Design review of a minibinder against a YCII-related domain

The starting design was a helical minibinder of 93 residues, modelled against a YCII-related domain-containing protein from Microbacteriaceae. It sat on a helical stretch of the target, mainly through its first, second and fourth helices.

Starting design: SKEKEKEITRLSKEVVKKAKKKGEEAKSSYDIVYDLFKKLGPEEAVKKSLSKAEEEFKKGNPLEAFFYYNALWFIGKLSDEEIIKAAKRILSR

Target: MAEIFTVEYSYPTDTTLQDEHRPAHLAYLRERLEQGELLVSGPRGEHEAPGGLLIYKVEDRASIDNIVDNDPFVVNNVVVHKRVHNWRPIVGPASSAFAD

Folding the sequences together gives this model.
Amino acid sequence: MAEIFTVEYSYPTDTTLQDEHRPAHLAYLRERLEQGELLVSGPRGEHEAPGGLLIYKVEDRASIDNIVDNDPFVVNNVVVHKRVHNWRPIVGPASSAFAD
Amino acid sequence: SKEKEKEITRLSKEVVKKAKKKGEEAKSSYDIVYDLFKKLGPEEAVKKSLSKAEEEFKKGNPLEAFFYYNALWFIGKLSDEEIIKAAKRILSR
Repeated sequence: MAEIFTVEYSYPTDTTLQDEHRPAHLAYLRERLEQGELLVSGPRGEHEAPGGLLIYKVEDRASIDNIVDNDPFVVNNVVVHKRVHNWRPIVGPASSAFAD
Repeated sequence: SKEKEKEITRLSKEVVKKAKKKGEEAKSSYDIVYDLFKKLGPEEAVKKSLSKAEEEFKKGNPLEAFFYYNALWFIGKLSDEEIIKAAKRILSR
């Protein structure tokens, strides 16, 4: 059974490295969308500490660790801190969007 | 596809490298595109984003222009062929 994983990235306030690698990162994410693995992605709001939230549906921890380890933002040290959690979206009108 | 992802990634790296050699700093247009979609809806946001891309290209900011195209491509509003064409146009200068 596929599982839902949240991936949280933190970025530096200096966006130079992030801007350099963003096109490669977006191409990587686009492929994850086409493969049915990435469900939603977005940056934190502009008044928050810089970062992003990505939500994946994949088979297991090994699968998400491999996806994260190969993300151009991780490979090129744009991500300064990351957290990966199995997440269970149980309550709310949006929860069914993740159940498929 | 993987082949198109690789081509787009390769061209994107070339655009960034060329812009750095010319001293153009990398800037992000992604937040602007996102805000346009929220405020205007998809049809008008695409038109405005393309207009902003062309504006930046004419100002001599090809990296900024490319970032508009890249954002549109990422959200499915520019085809693989269209972003490849845009990147090649930028690189030909």

Binder helix 4 placed F66, F67 and N70 around target P23, W73 on target A27 and R30, and F74 on target L26 and L29. Helix 1 ran alongside, from binder E5 near target E31 to binder V16 and K20 at target E20. Binder S28 and Y30 met target R22, and binder D80 formed a salt bridge with target R30. The structures and binding effects described here, however plausible, were computed and not measured. Each variant was made from the template, meaning the best design up to that point.

1. For the F66V/N70S variant, predicted binding deteriorated sharply. Both helix 4 residues had rested on target P23, and with smaller replacements the binder could not be placed reliably. The swaps may have hollowed out the surface around the proline ring, though their effects were not separated.

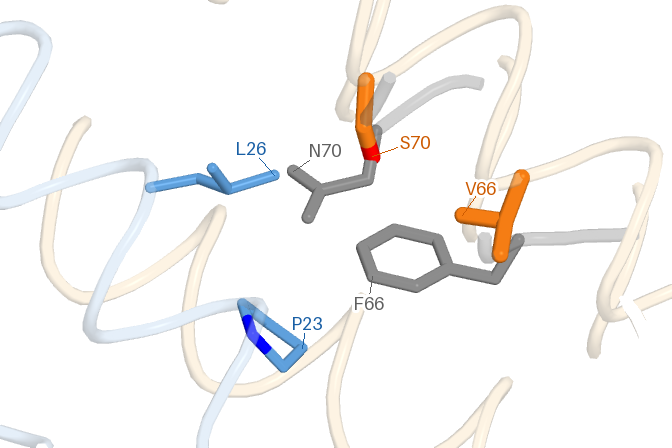
F66V/N70S beside target P23 and L26, with old side chains in gray, new ones in orange and target residues in blue. Only one of the repeated predictions is pictured each time, with dashes for its possible hydrogen bonds; a bond that most other predictions lack is treated as absent in the text.

2. Carrying E5D/D80P, the binder was predicted to be far weaker than the template. Binder E5 had touched target A27 and E31 and hydrogen-bonded to the backbone of target Y28, while D80 had paired with target R30. No dependable binding mode emerged. Proline removed a charge and may have distorted helix 5, but the shorter aspartate could also have contributed.

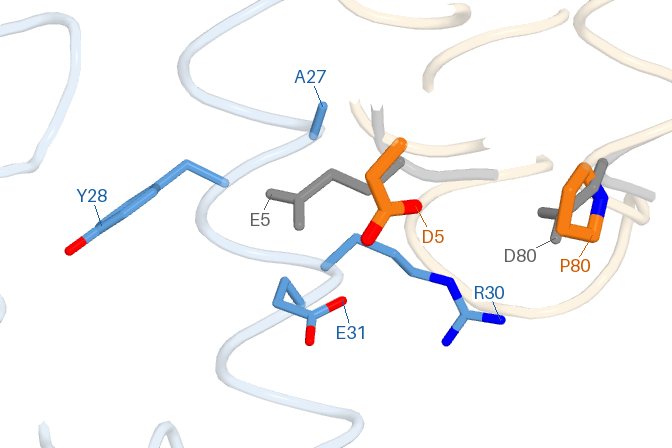
E5D/D80P with target A27, Y28, R30 and E31.

3. According to the prediction, the E5F/D31N variant bound better than the template, and both swaps were kept. In helix 1, F5 lay against target R30, E31 and E34, replacing an acid that had sat close to the acidic E31. Binder position 31, in helix 2, had no lasting contact before or after. Trading repulsion for nonpolar packing plausibly helped, although neither swap was tested alone.

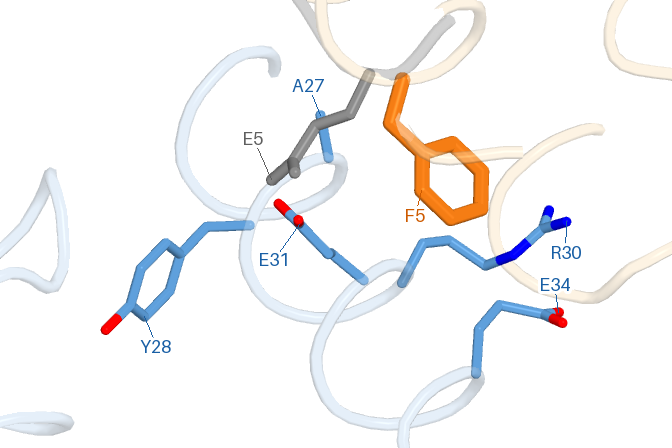
E5F with target A27, Y28, R30, E31 and E34.

4. For the S29P variant, computed binding improved, making it the template. Neither residue at this loop position held a target contact. Elsewhere, binder Y30 gained packing against target P43, and binder K20 lost its packing against target E20. Proline restricts backbone motion, so it may have steadied the entry into helix 2.

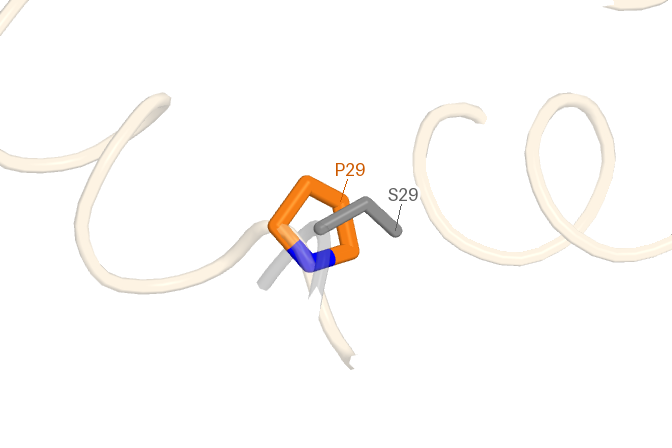
S29P, with no target residue near enough to be drawn.

5. With N70H, the binder was expected to be much weaker than the template. The histidine kept target P23 and reached L26, but binder F66 lost target P23 and binder Y30 lost target P43. The bulkier ring seemed to gain its contact by unsettling the surrounding fit.

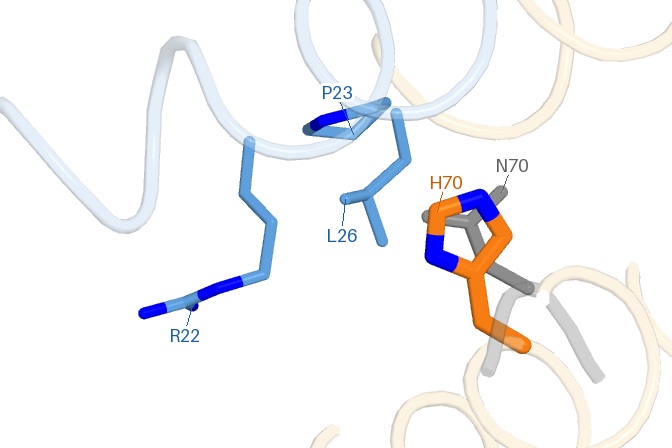
N70H with target R22, P23 and L26.

6. The prediction had the N31G variant binding worse than the template. Binder N31 had by now come to touch and hydrogen-bond with target E46, and glycine did neither. The cost could have come from that loss or from glycine's tendency to loosen a helix.

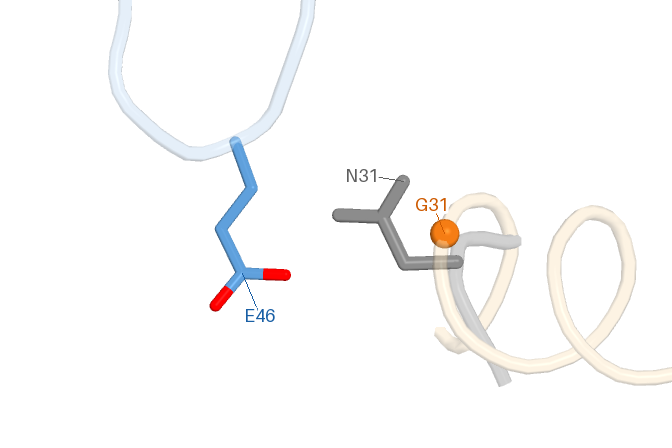
N31G with target E46.

7. For the Y34F/N70H variant, modelled binding deteriorated. Binder position 34, in helix 2, made no stable target contact with either side chain. H70 touched target P23 and L26 and hydrogen-bonded to the P23 backbone. Binder Y30 shifted from target P43 to R22 and L26, while binder S28 and F67 lost their packing against target R22 and D19, respectively. The setback was milder than with N70H alone, so Y34F may have eased the rearrangement.

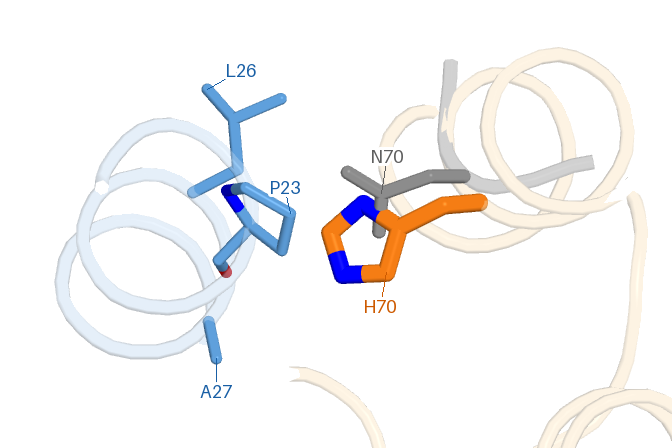
N70H with target P23, L26 and A27.

8. Carrying V16W/F67N, the binder was predicted to be weaker than the template. In helix 1, W16 covered target D19 and E20 where valine had covered E20 and P23. In helix 4, N67 gave up the phenylalanine's contact with target D19. Binder K2 and Y30 picked up target E31 and L26, respectively, but binder N70 left target P23 and the D80 salt bridge broke. Adding bulk to one helix while trimming the other may have shifted the interface.

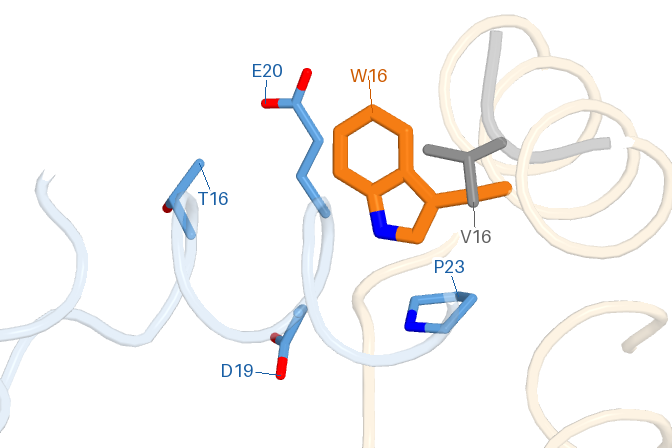
V16W with target T16, D19, E20 and P23.

9. According to the prediction, the K27R/F74K variant bound far worse than the template. Binder K27, in a loop, had hydrogen-bonded to target T15, and F74 had lain against target L26, L29 and R30. The variant had no trustworthy docked structure. A charge facing the leucines was the likelier culprit, although the arginine could not be cleared.

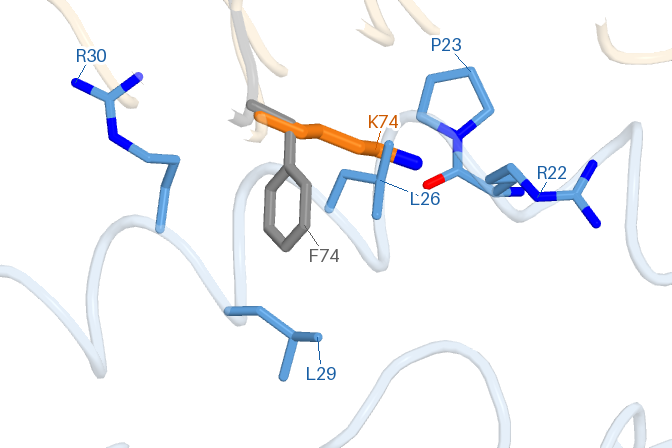
F74K laid onto the earlier design's pose, with target R22, P23, L26, L29 and R30.

10. For the F74L variant, predicted binding fell steeply. Leucine retained target L26 and R30 but no longer reached L29. Binder F66 and N70 both came off target P23, with N70 moving to L26. Hydrophobic character alone was apparently insufficient without the reach and flat face of the ring.

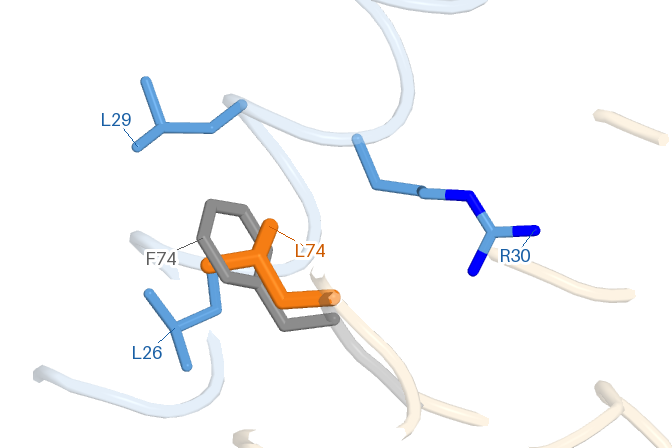
F74L with target L26, L29 and R30.

11. With S28A/D80E, the binder was computed to be far weaker than the template. In the loop, A28 still touched target R22, but E80 failed to keep the salt bridge to target R30 despite having the same charge. The longer acid, the missing serine hydroxyl or both could have been responsible.

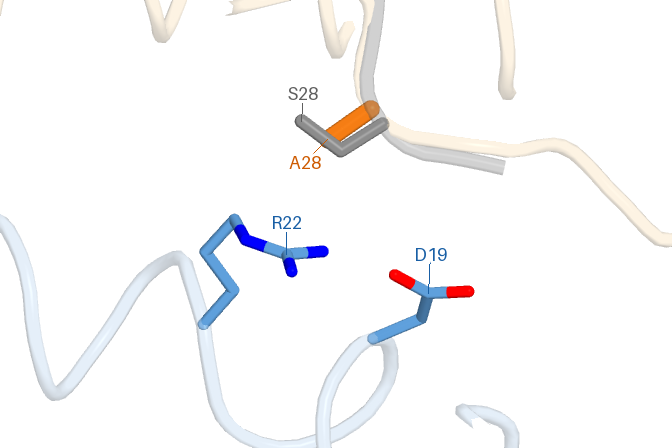
S28A with target D19 and R22.

12. As modelled, the W73Y variant bound much worse than the template. Tyrosine stayed on target A27 and R30, but the backbone hydrogen bond with R30 disappeared. Binder F74 also lost R30, and binder F5 slid from target R30 and E34 toward A27 and Y28. The larger tryptophan may have organized the packing around that arginine.

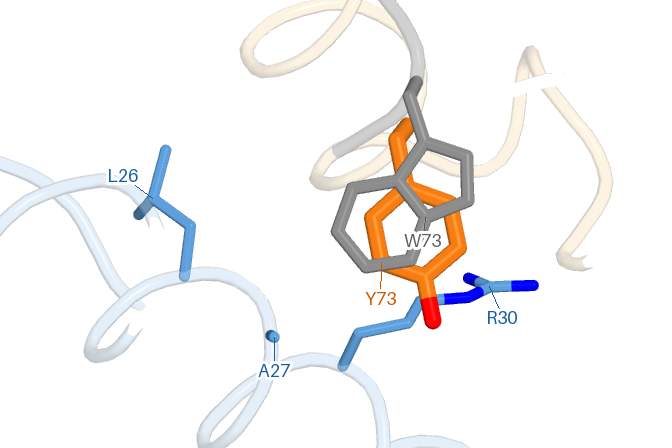
W73Y with target L26, A27 and R30.

13. For the N31T variant, predicted binding persisted about unchanged, and the template kept N31. Like glycine, threonine lost the contact with target E46. This suggested that the hydrogen bond mattered little, and that glycine's penalty had more to do with flexibility or the absence of a side chain.

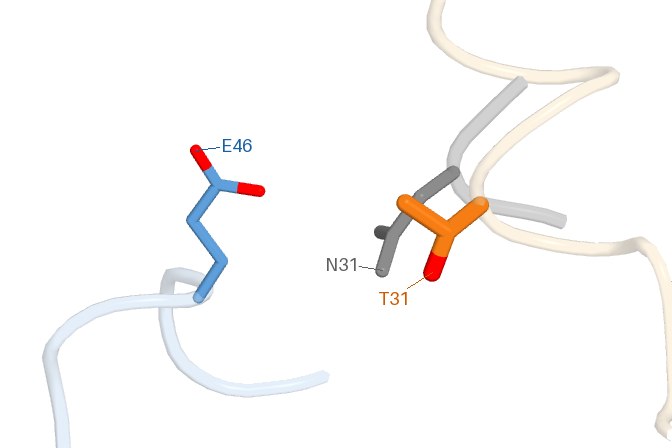
N31T with target E46.

14. Carrying F66W, the binder was expected to be far weaker than the template. Phenylalanine had sat against target P23, whereas tryptophan only grazed it. Aromatic faces pair well with proline, but the larger ring probably could not take up a suitable orientation here.

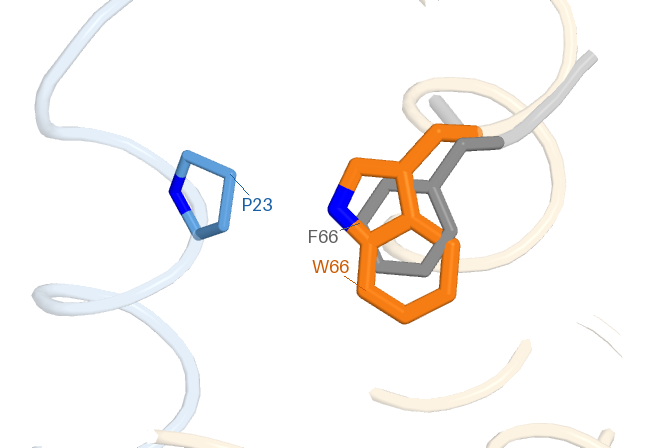
F66W with target P23.

15. According to the prediction, the V16E variant bound far worse than the template. Valine's packing against target E20 and P23 gave way to glancing contact with D19, E20 and P23, and binder K20 lost its salt bridge to target E20. The new acid was probably repelled by this acidic patch.

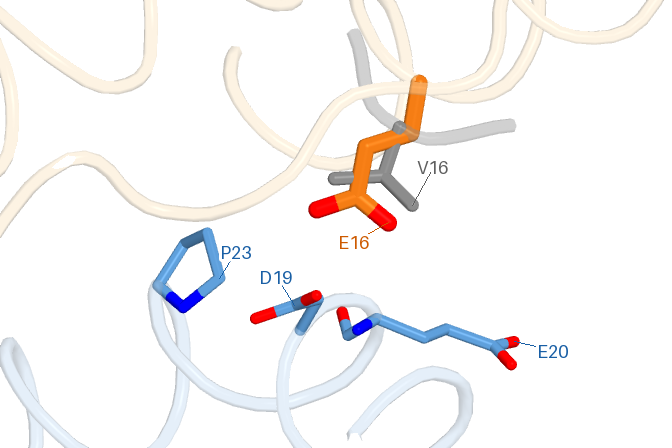
V16E with target D19, E20 and P23.

16. For the S28N variant, computed binding deteriorated. Serine and asparagine both touched target R22 from the binder's loop, so the contacts did not explain the decline.

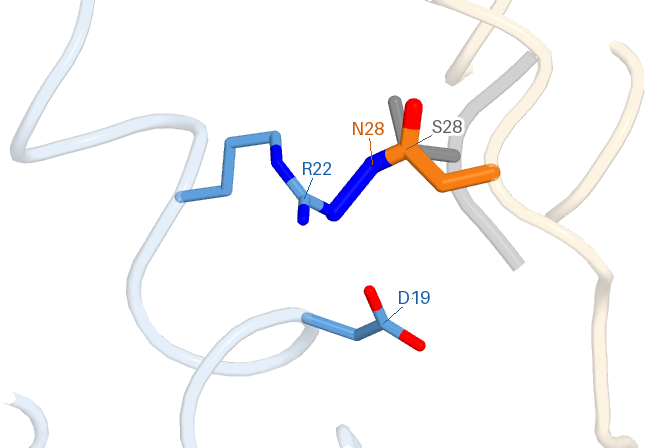
S28N with target D19 and R22.

17. Carrying F5I/D80Y, the binder was predicted to be stronger than the template and replaced it. I5 lay against target A27, R30 and E31, trading the phenylalanine's E34 contact for A27, and binder S1 gained a backbone hydrogen bond with target E34. Y80 gave up the salt bridge to target R30 and found no lasting partner. The contacts pointed to the branched isoleucine as the benefit, though this pair alone could not establish that.

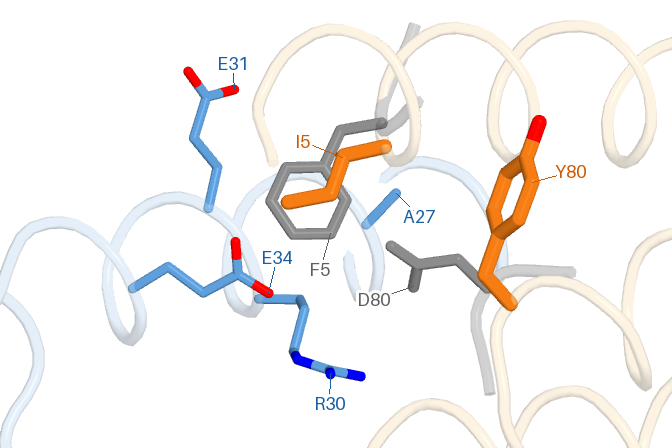
F5I/D80Y with target A27, R30, E31 and E34.

18. In the prediction, the N70V/F74L variant bound far worse than the template. Binder N70 had touched target P23, and F74 had covered target L26, L29 and R30. With both replaced, no reliable complex was obtained. F74L had already been very costly alone, so the valine's share remained unclear.

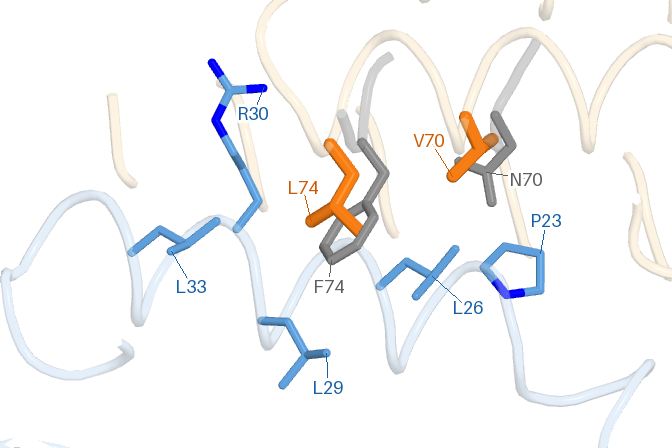
N70V/F74L with target P23, L26, L29, R30 and L33.

19. For the Y80D variant, predicted binding improved, and the swap was kept. Aspartate restored the salt bridge from helix 5 to target R30. Binder S28 gained a backbone hydrogen bond with target D19, while binder S1 lost its bond with target E34. This reversal implied that F5I had driven the earlier gain in spite of the tyrosine.

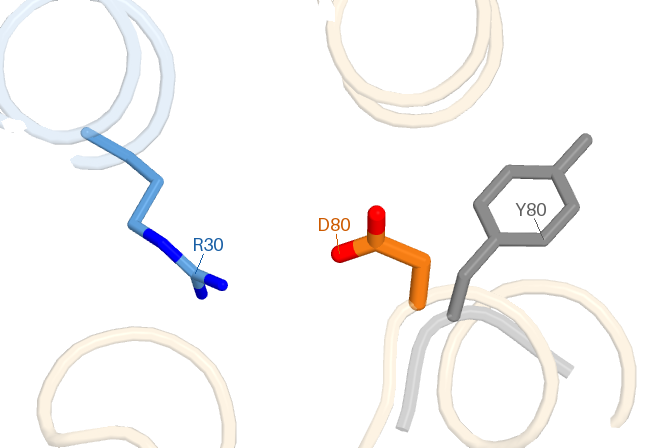
Y80D with target R30.

The best design was variant 19, which differed from the start by E5I/S29P/D31N. It was predicted to bind far better than the starting design, and its interface was modelled with confidence.

Final design: SKEKIKEITRLSKEVVKKAKKKGEEAKSPYNIVYDLFKKLGPEEAVKKSLSKAEEEFKKGNPLEAFFYYNALWFIGKLSDEEIIKAAKRILSR

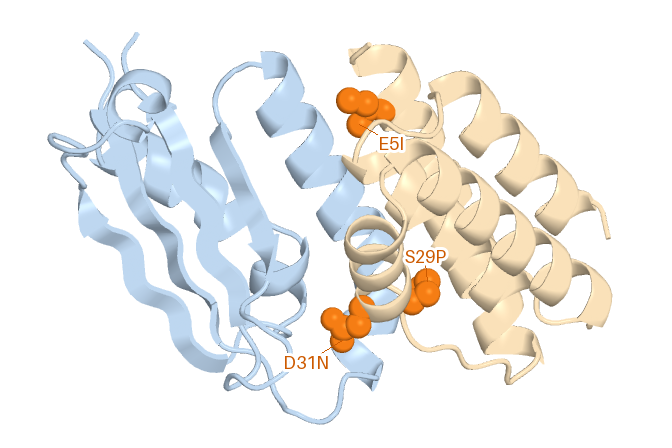
The final complex, with the target in pale blue, the binder in pale orange and side chains that differ from the start as orange spheres.

The predictions favored a closely fitted helix 4 at the center of the interface: binder F66, F67 and a compact N70 around target P23, W73 on target A27 and R30, and F74 reaching target L26, L29 and R30. At one end they favored a nonpolar residue at binder position 5, with isoleucine the best of those tried, and aspartate at 80 to pair with target R30. At the other they favored a small nonpolar V16 and a positive K20 facing target E20, serine at 28 beside target D19 and R22, and proline at 29. Binder position 31 accepted asparagine or threonine.

They disfavored acids facing target D19 and E20, and possibly E31, as well as histidine at binder position 70 and glycine at 31. They also argued strongly against resizing the binder's central aromatics, since even the conservative swaps F66W, W73Y and F74L each brought a large predicted loss.